How does a binder grip a surface that is both charged and greasy? This site on a bacterial DUF551 domain-containing protein mixes basic and acidic side chains with aromatic and aliphatic ones, and any polar group that gives up water needs a new partner. Our binder is an antibody Fv. All structures and binding effects here are calculated, and none is measured.

Target: MEWIKCISGQMPEDDERYKGKKVINVIATTNKGVVTKVQRIFNDYANIWYWGRICGGMRAWMPLPEPYKEKH

Starting binder: VH: QVQLVQSGGGVVQPRRSLRLSCAASGFTFSDYSMHWVRQAPGKGLEWVAVIWDDGSRKYYADSVKGRFTVSRDNSKNTLYLQMNSLRAEDTSVYYCARLDDLGYDGLNLTYNMATWGQGTLVTVSS VL: QPVLTQPPSASGSPGQRVTISCSGSSSYIDENSVNWYQQLPGTAPKLLIYSNNKRPSGVPDRFSGSKSGTSASLAISGLQSEDEAVYYCAAWFPRVTPGDVFGGGTKLTVL

Predicted starting complex, target first:
Amino acid sequence: MEWIKCISGQMPEDDERYKGKKVINVIATTNKGVVTKVQRIFNDYANIWYWGRICGGMRAWMPLPEPYKEKH
Amino acid sequence: QVQLVQSGGGVVQPRRSLRLSCAASGFTFSDYSMHWVRQAPGKGLEWVAVIWDDGSRKYYADSVKGRFTVSRDNSKNTLYLQMNSLRAEDTSVYYCARLDDLGYDGLNLTYNMATWGQGTLVTVSS
Amino acid sequence: QPVLTQPPSASGSPGQRVTISCSGSSSYIDENSVNWYQQLPGTAPKLLIYSNNKRPSGVPDRFSGSKSGTSASLAISGLQSEDEAVYYCAAWFPRVTPGDVFGGGTKLTVL
Repeated sequence: MEWIKCISGQMPEDDERYKGKKVINVIATTNKGVVTKVQRIFNDYANIWYWGRICGGMRAWMPLPEPYKEKH
Repeated sequence: QVQLVQSGGGVVQPRRSLRLSCAASGFTFSDYSMHWVRQAPGKGLEWVAVIWDDGSRKYYADSVKGRFTVSRDNSKNTLYLQMNSLRAEDTSVYYCARLDDLGYDGLNLTYNMATWGQGTLVTVSS
Repeated sequence: QPVLTQPPSASGSPGQRVTISCSGSSSYIDENSVNWYQQLPGTAPKLLIYSNNKRPSGVPDRFSGSKSGTSASLAISGLQSEDEAVYYCAAWFPRVTPGDVFGGGTKLTVL
């Protein structure tokens, strides 16, 4: 998995994986270098996308991994 | 030891301005988004504004948008609310609060406001 | 705009159990965590319950929270005179605002 830099046209809402979604869960690197799960959220009233309640801006993001699956 | 101490309130005439301050101690101020919440006399709590930890994003309730500006000085551990064009309906006790992100419980982000300032009364009257 | 509805008042005698409800539109309460705040007269709000049913350190276990469907509830058992306060439910509605939405508050009187 590669990091996707947070720049215009490359945000989670621009990715075909999330077409039609208004709340997108991703892994992000904050501007302080912390890796965390975070929401990318469309505000219906302001008509803007924003990062959830986790602080600050995000430097990069990637999709959540698939859940661990047990194997024989 | 985690503390928010507020100042800057008072009585002011309509259409005037005030600036509220909220001084933080006992934690790394620059790691937290900060919120303003107000309460009109005899009324409930109303969220007013938020500023991200680095100051990069600010959001406002519709009732104050265009008149109030939230800001922060991370070098002074201080949060501000600049209130312009004040109206009678802005009369409230104003609280600053720190948002705590407590991580995920399963798929849900767990968060709260456990740290509040003591409140600052702003009275807008002629 | 989401609204959280609480009864404006509640009452009980010392030692009794009281509950305070918090109702929202069906989809919002069901999807979001509810916090509860206690506000004693003349003081700032104090976090009482978070994430529907969790207590911060220092909150006695006679305070409990629950959520079912479109409704959340705060229960106070062993009611004491110092529990006389206003209680607010709150939730975050990310599609609406980055801030919390608060219920109207419930004034609890200890008789």

Numbering is sequential along each chain. Binder residues are marked HC (heavy chain) or LC (light chain), and unmarked residues are the target's. Each step is compared with the working design, the best so far.

## Step 1: HC N112D

HC N112, in CDR-H3, has no steady contact with the target. Would HC N112D help or hurt predicted binding?

Result: Help, greatly, and this becomes the working design. The aspartate forms a salt bridge with R53, already paired with LC D100, and the pose shifts. A second negative charge probably secures this arginine better.

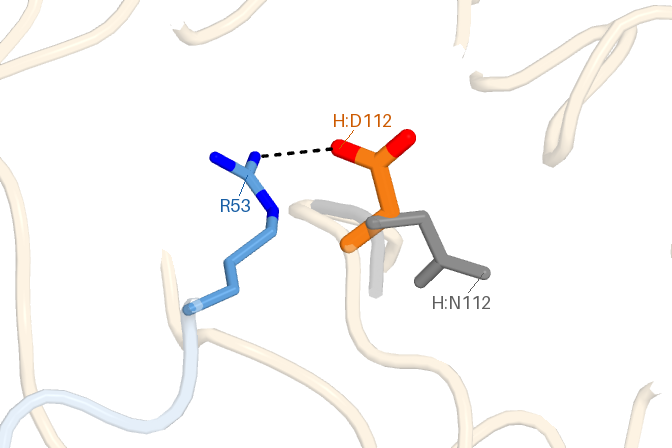
HC N112D beside target R53, with the old binder laid onto the new pose: old side chain gray, new one orange, target residues blue. Dashes in these pictures mark polar contacts in a single prediction; only those that persist from model to model count as bonds in the text.

## Step 2: HC L99T

HC L99, in CDR-H3, rests against R53 and I54. True or false: HC L99T weakens predicted binding.

Result: True, severely, and leucine stays. No reliable pose emerges. Threonine is shorter and more polar, so it probably cannot cover these residues' hydrocarbon portions.

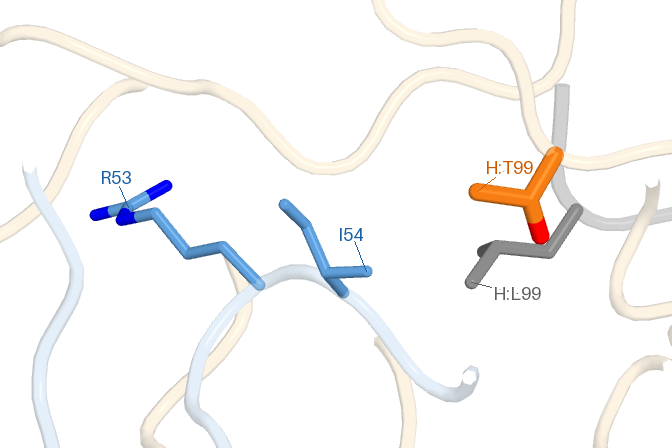
HC L99T with target R53 and I54.

## Step 3: HC S33H + HC Y111V

HC S33, in CDR-H1, hydrogen-bonds to the I54 backbone. HC Y111, in CDR-H3, touches I54 and bonds to R53 through its own backbone. Is this pair favourable for binding?

Result: Yes, the prediction is favourable, and both mutations enter the working design. The histidine lies against C55 and G56, hydrogen-bonding with both backbones, while the valine contacts R53, I54 and C55. Fuller coverage of this loop may explain the gain, but neither mutation can claim it alone.

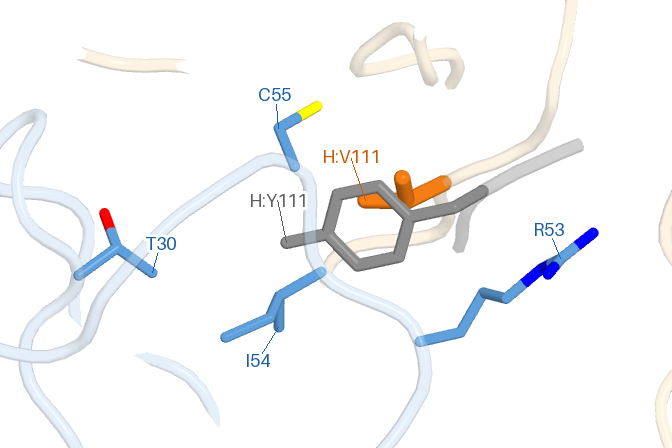
HC Y111V with target T30, R53, I54 and C55.

## Step 4: LC W92F

LC W92, in CDR-L3, lies against Y50, G52 and R53. How would you describe the impact of LC W92F?

Result: Negative, by prediction, so tryptophan stays for now. Phenylalanine keeps Y50 and R53 but loses G52, and CDR-H3 contacts with V35 and T36 disappear. The smaller ring may fill the space less well in this setting.

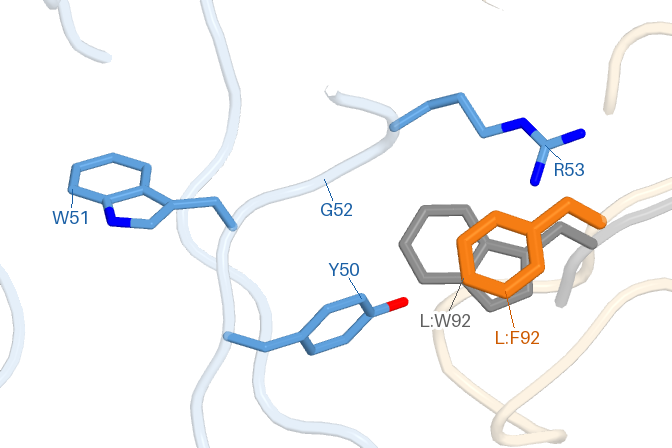
LC W92F with target Y50, W51, G52 and R53.

## Step 5: HC V111Y + LC W92F + LC V96L + LC P98L

HC V111 contacts R53, I54 and C55, and LC W92 contacts Y50, G52 and R53. In CDR-L3, LC V96 grazes N43 and Y45, and LC P98 grazes N43. Do these four mutations leave affinity unchanged?

Result: No, predicted affinity rises, and all four are carried forward. LC L98 now sits against N43 and Y50. The restored tyrosine has the valine's partners, LC L96 remains peripheral, and LC F92 again lacks G52. A mutation that hurts alone can thus belong to a better combination, perhaps because its companions compensate.

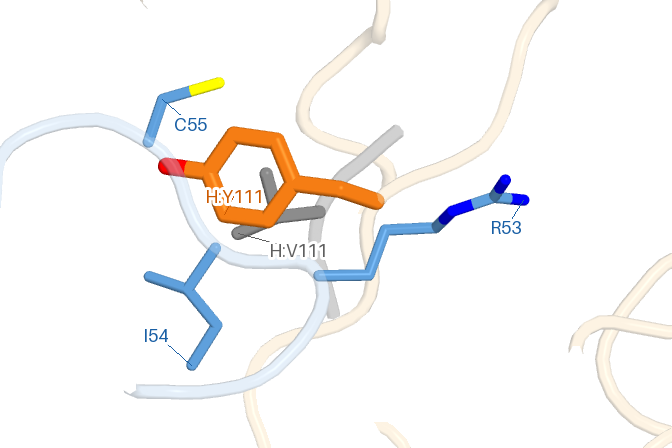
HC V111Y with target R53, I54 and C55.

## Step 6: LC L98P

LC L98 contacts N43 and Y50, and this mutation restores the original proline. Up, down or flat: where does predicted binding go?

Result: Down, so leucine remains. Proline touches Y45 instead of those two residues. This isolates one part of the previous step and suggests that leucine's reach toward N43 and the Y50 ring is useful.

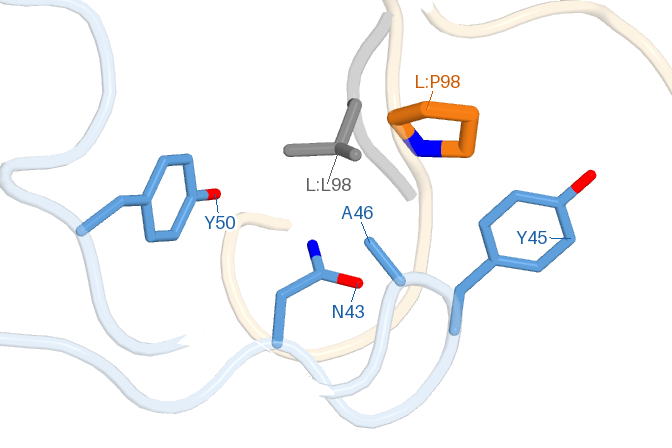
LC L98P with target N43, Y45, A46 and Y50.

## Step 7: HC R57Y

HC R57, in CDR-H2, hydrogen-bonds to the W49 backbone. Would HC R57Y help or hurt?

Result: Neither, really, in the computation, and arginine is kept. Tyrosine trades that bond for contact with I48, while two heavy-chain hydrogen bonds to Y45 vanish. Gains and losses may roughly cancel.

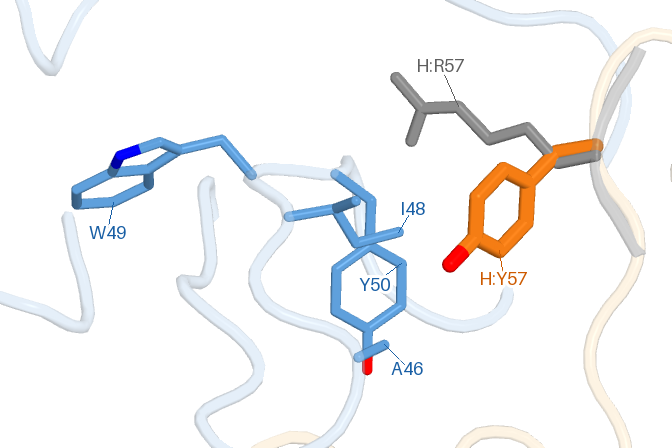
HC R57Y with target A46, I48, W49 and Y50.

## Step 8: LC P94L

LC P94, in CDR-L3, touches I41, and its backbone bonds to N43 and Y50. True or false: LC P94L makes a weaker binder.

Result: True, it is predicted to be much weaker, and proline stays. Leucine keeps the same contacts, so local interactions do not explain the drop. CDR-H3 loses contacts with V34, T36 and K37, hinting that proline's rigidity supports the wider interface.

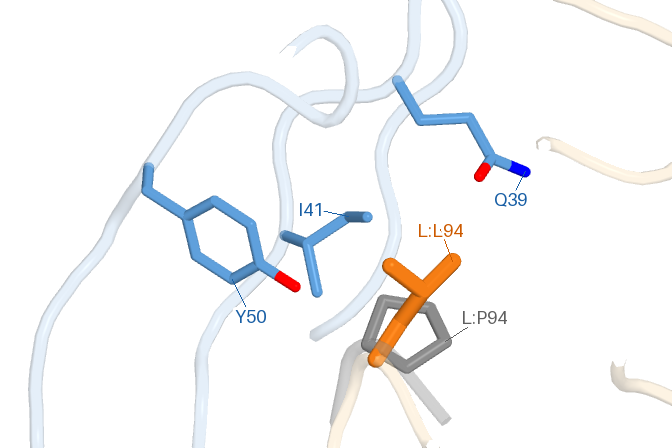
LC P94L with target Q39, I41 and Y50.

## Step 9: HC Y59V + LC T97I

HC Y59, in CDR-H2, lies against A46 and I48, and the backbone of LC T97, in CDR-L3, bonds to N43. Could you call this pair favourable?

Result: It is predicted to be neutral, and neither mutation is adopted. Valine contacts Y45 and A46, while isoleucine only brushes N43 and Y45. HC W52 and HC R57 take over contact with I48, which may cushion the change.

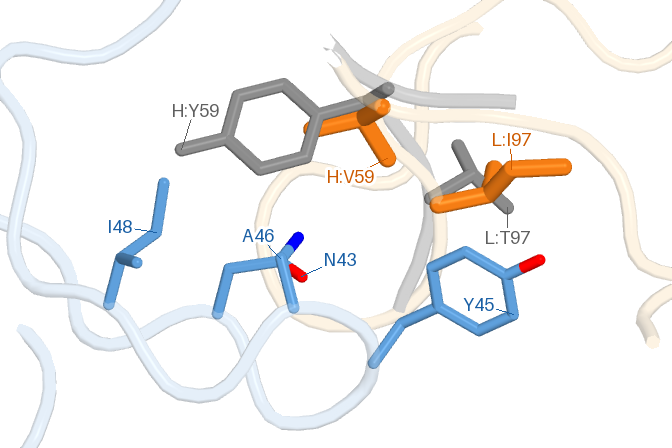
HC Y59V + LC T97I with target N43, Y45, A46 and I48.

## Step 10: HC D53I + LC D100E

HC D53, in CDR-H2, hydrogen-bonds to the G56 backbone, and LC D100, in CDR-L3, forms a salt bridge with R53. What impact do you expect?

Result: Strongly negative, by prediction, and both aspartates stay. The variant has no dependable pose. Isoleucine's side chain cannot hydrogen-bond, and glutamate carries its charge farther out. Either change, or both, could be responsible.

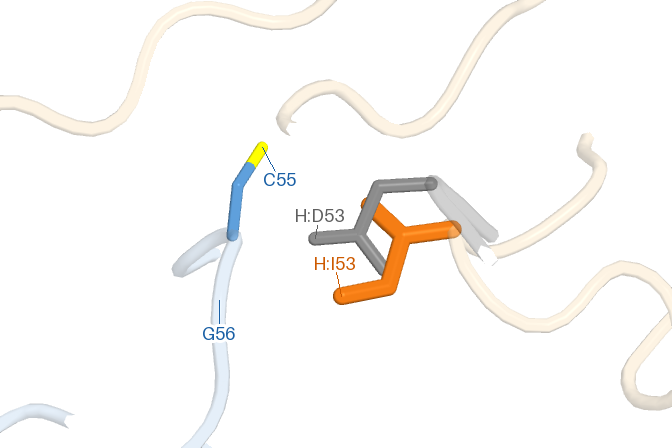
HC D53I with target C55 and G56, the variant laid onto the earlier design's pose.

## Step 11: HC Y111F + LC G99I

HC Y111 covers R53, I54 and C55, while LC G99, in CDR-L3, just brushes R53. Does this pair leave affinity intact?

Result: No, predicted affinity drops sharply, and the pair is discarded. No trustworthy pose is found. Since valine serves at HC 111 without a hydroxyl, crowding from isoleucine in place of glycine is a plausible cause, though it is not tested alone.

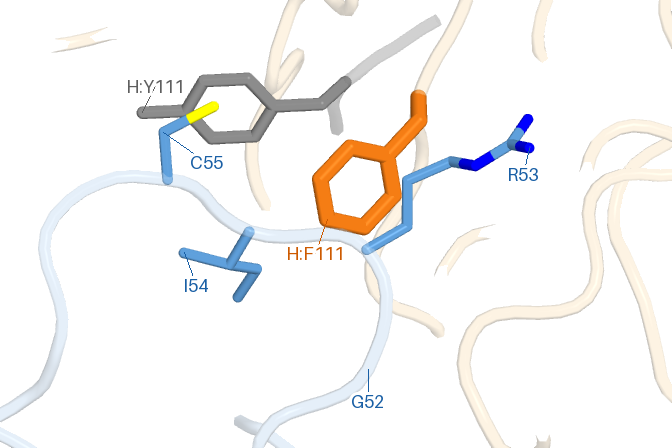
HC Y111F with target G52, R53, I54 and C55, the variant laid onto the earlier design's pose.

## Step 12: HC Y111G

This mutation removes the HC Y111 side chain that lies over R53, I54 and C55. Is predicted binding up, down or flat?

Result: Down, and tyrosine remains. Glycine offers only backbone hydrogen bonds to R53. Tyrosine and valine both cover all three residues, so nonpolar bulk seems to matter here.

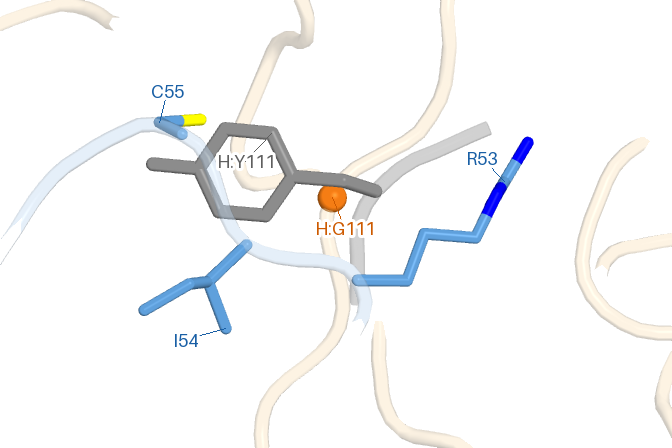
HC Y111G with target R53, I54 and C55.

## Step 13: LC L96D

LC L96 makes only glancing contact with N43 and Y45. Would LC L96D help or hurt?

Result: Neither, as modelled, so leucine is retained. The aspartate sits near the like charge of D44 without an evident penalty. Water may screen the repulsion at this peripheral position.

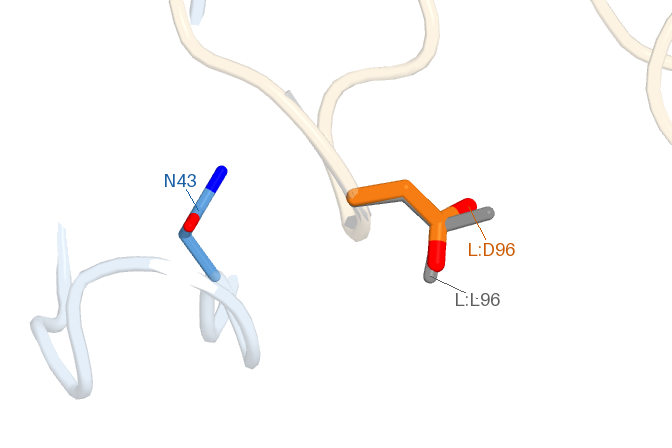
LC L96D with target N43.

## Step 14: LC D100T

LC D100 pairs its charge with R53. True or false: LC D100T weakens predicted binding.

Result: True, drastically, and aspartate stays. No convincing pose remains. Neutral threonine cannot form the salt bridge, which probably anchors the complex. Step 10 is compatible with a need for aspartate's exact length too, but does not prove it.

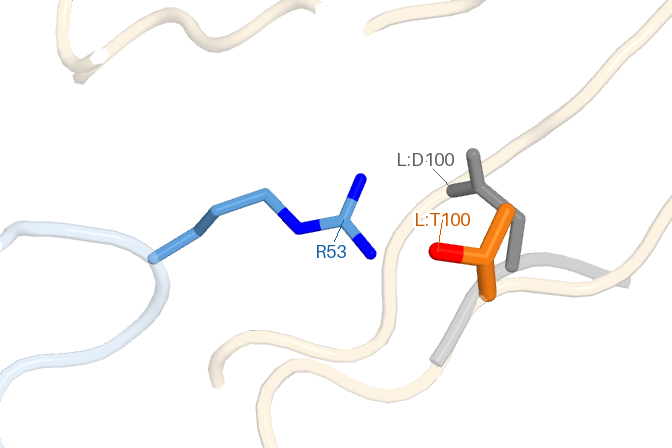
LC D100T with target R53, the variant laid onto the earlier design's pose.

## Step 15: HC H35S + HC Y59K + HC Y104R + HC L107F

HC H35, in CDR-H1, grazes R53, and HC Y59 contacts A46 and I48. In CDR-H3, HC Y104 touches V34 and T36 and bonds to the V35 backbone. HC L107 rests on K37, its backbone bonding to T36 and K37. Is this set favourable?

Result: No, the prediction is highly unfavourable, and none is kept. The pose becomes uncertain. Two new positive charges may suit these largely nonpolar contacts poorly, but the four effects cannot be separated.

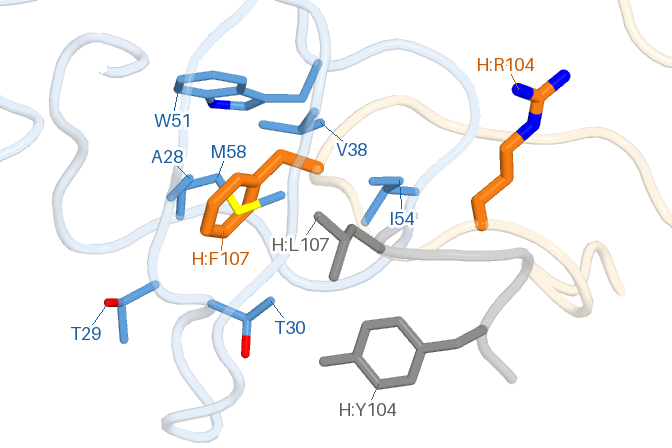
HC L107F + HC Y104R with target A28, T29, T30, V38, W51, I54 and M58, the variant laid onto the earlier design's pose.

## Step 16: HC Y104L + HC N108W

HC Y104 lies along V34, V35 and T36, while HC N108, also in CDR-H3, touches K37 and bonds to its backbone. How would you describe this pair's impact?

Result: Negligible, according to the prediction, and the working design stands. Leucine only skims the tyrosine's partners, but tryptophan spreads over K37, V38 and Q39. One contact may offset the other's loss.

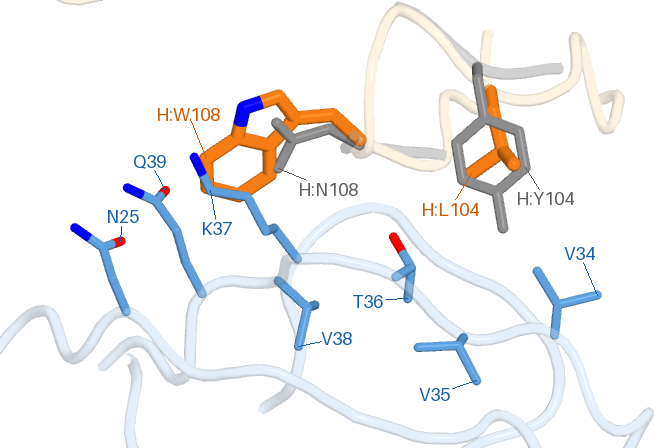
HC N108W + HC Y104L with target N25, V34, V35, T36, K37, V38 and Q39.

## What does this target want?

The best design comes from step 5 and is predicted to bind far better than the start, with a confidently modelled interface. It carries HC S33H + HC N112D + LC W92F + LC V96L + LC P98L.

Final binder: VH: QVQLVQSGGGVVQPRRSLRLSCAASGFTFSDYHMHWVRQAPGKGLEWVAVIWDDGSRKYYADSVKGRFTVSRDNSKNTLYLQMNSLRAEDTSVYYCARLDDLGYDGLNLTYDMATWGQGTLVTVSS VL: QPVLTQPPSASGSPGQRVTISCSGSSSYIDENSVNWYQQLPGTAPKLLIYSNNKRPSGVPDRFSGSKSGTSASLAISGLQSEDEAVYYCAAFFPRLTLGDVFGGGTKLTVL

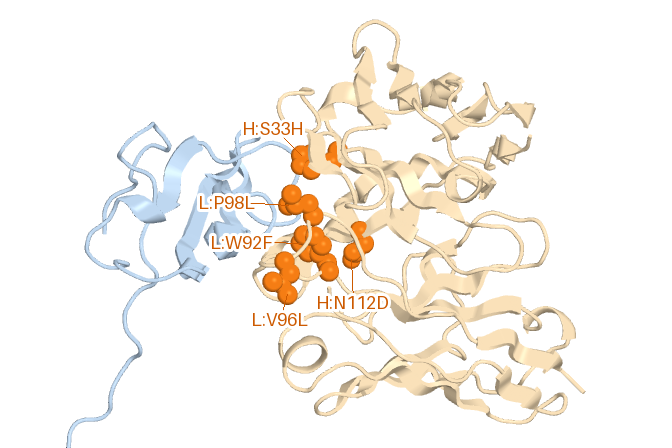
The final complex, with the target pale blue, the binder pale orange and side chains that differ from the start as orange spheres.

The predictions favour building around R53, with aspartates at HC 112 and LC 100 to meet its charge. Around it and the adjoining I54 and C55, they favour leucine at HC 99 and a packing side chain such as tyrosine at HC 111. Near I41, N43 and Y50, they favour proline at LC 94 and leucine at LC 98, with an aromatic ring at LC 92 whose best size appears to depend on context.

The modelled interface also uses salt bridges from HC D31 to K32 and LC R95 to D44, and CDR-H3 hydrogen bonds along V35 to K37. HC 57 and LC 96 appear tolerant of change.

The predictions argue against neutralising LC D100, shrinking HC L99 to threonine, stripping HC 111 to glycine, or swapping LC P94 for leucine. Changes at HC D53 and LC G99 also warrant caution, although both are tested only in combination.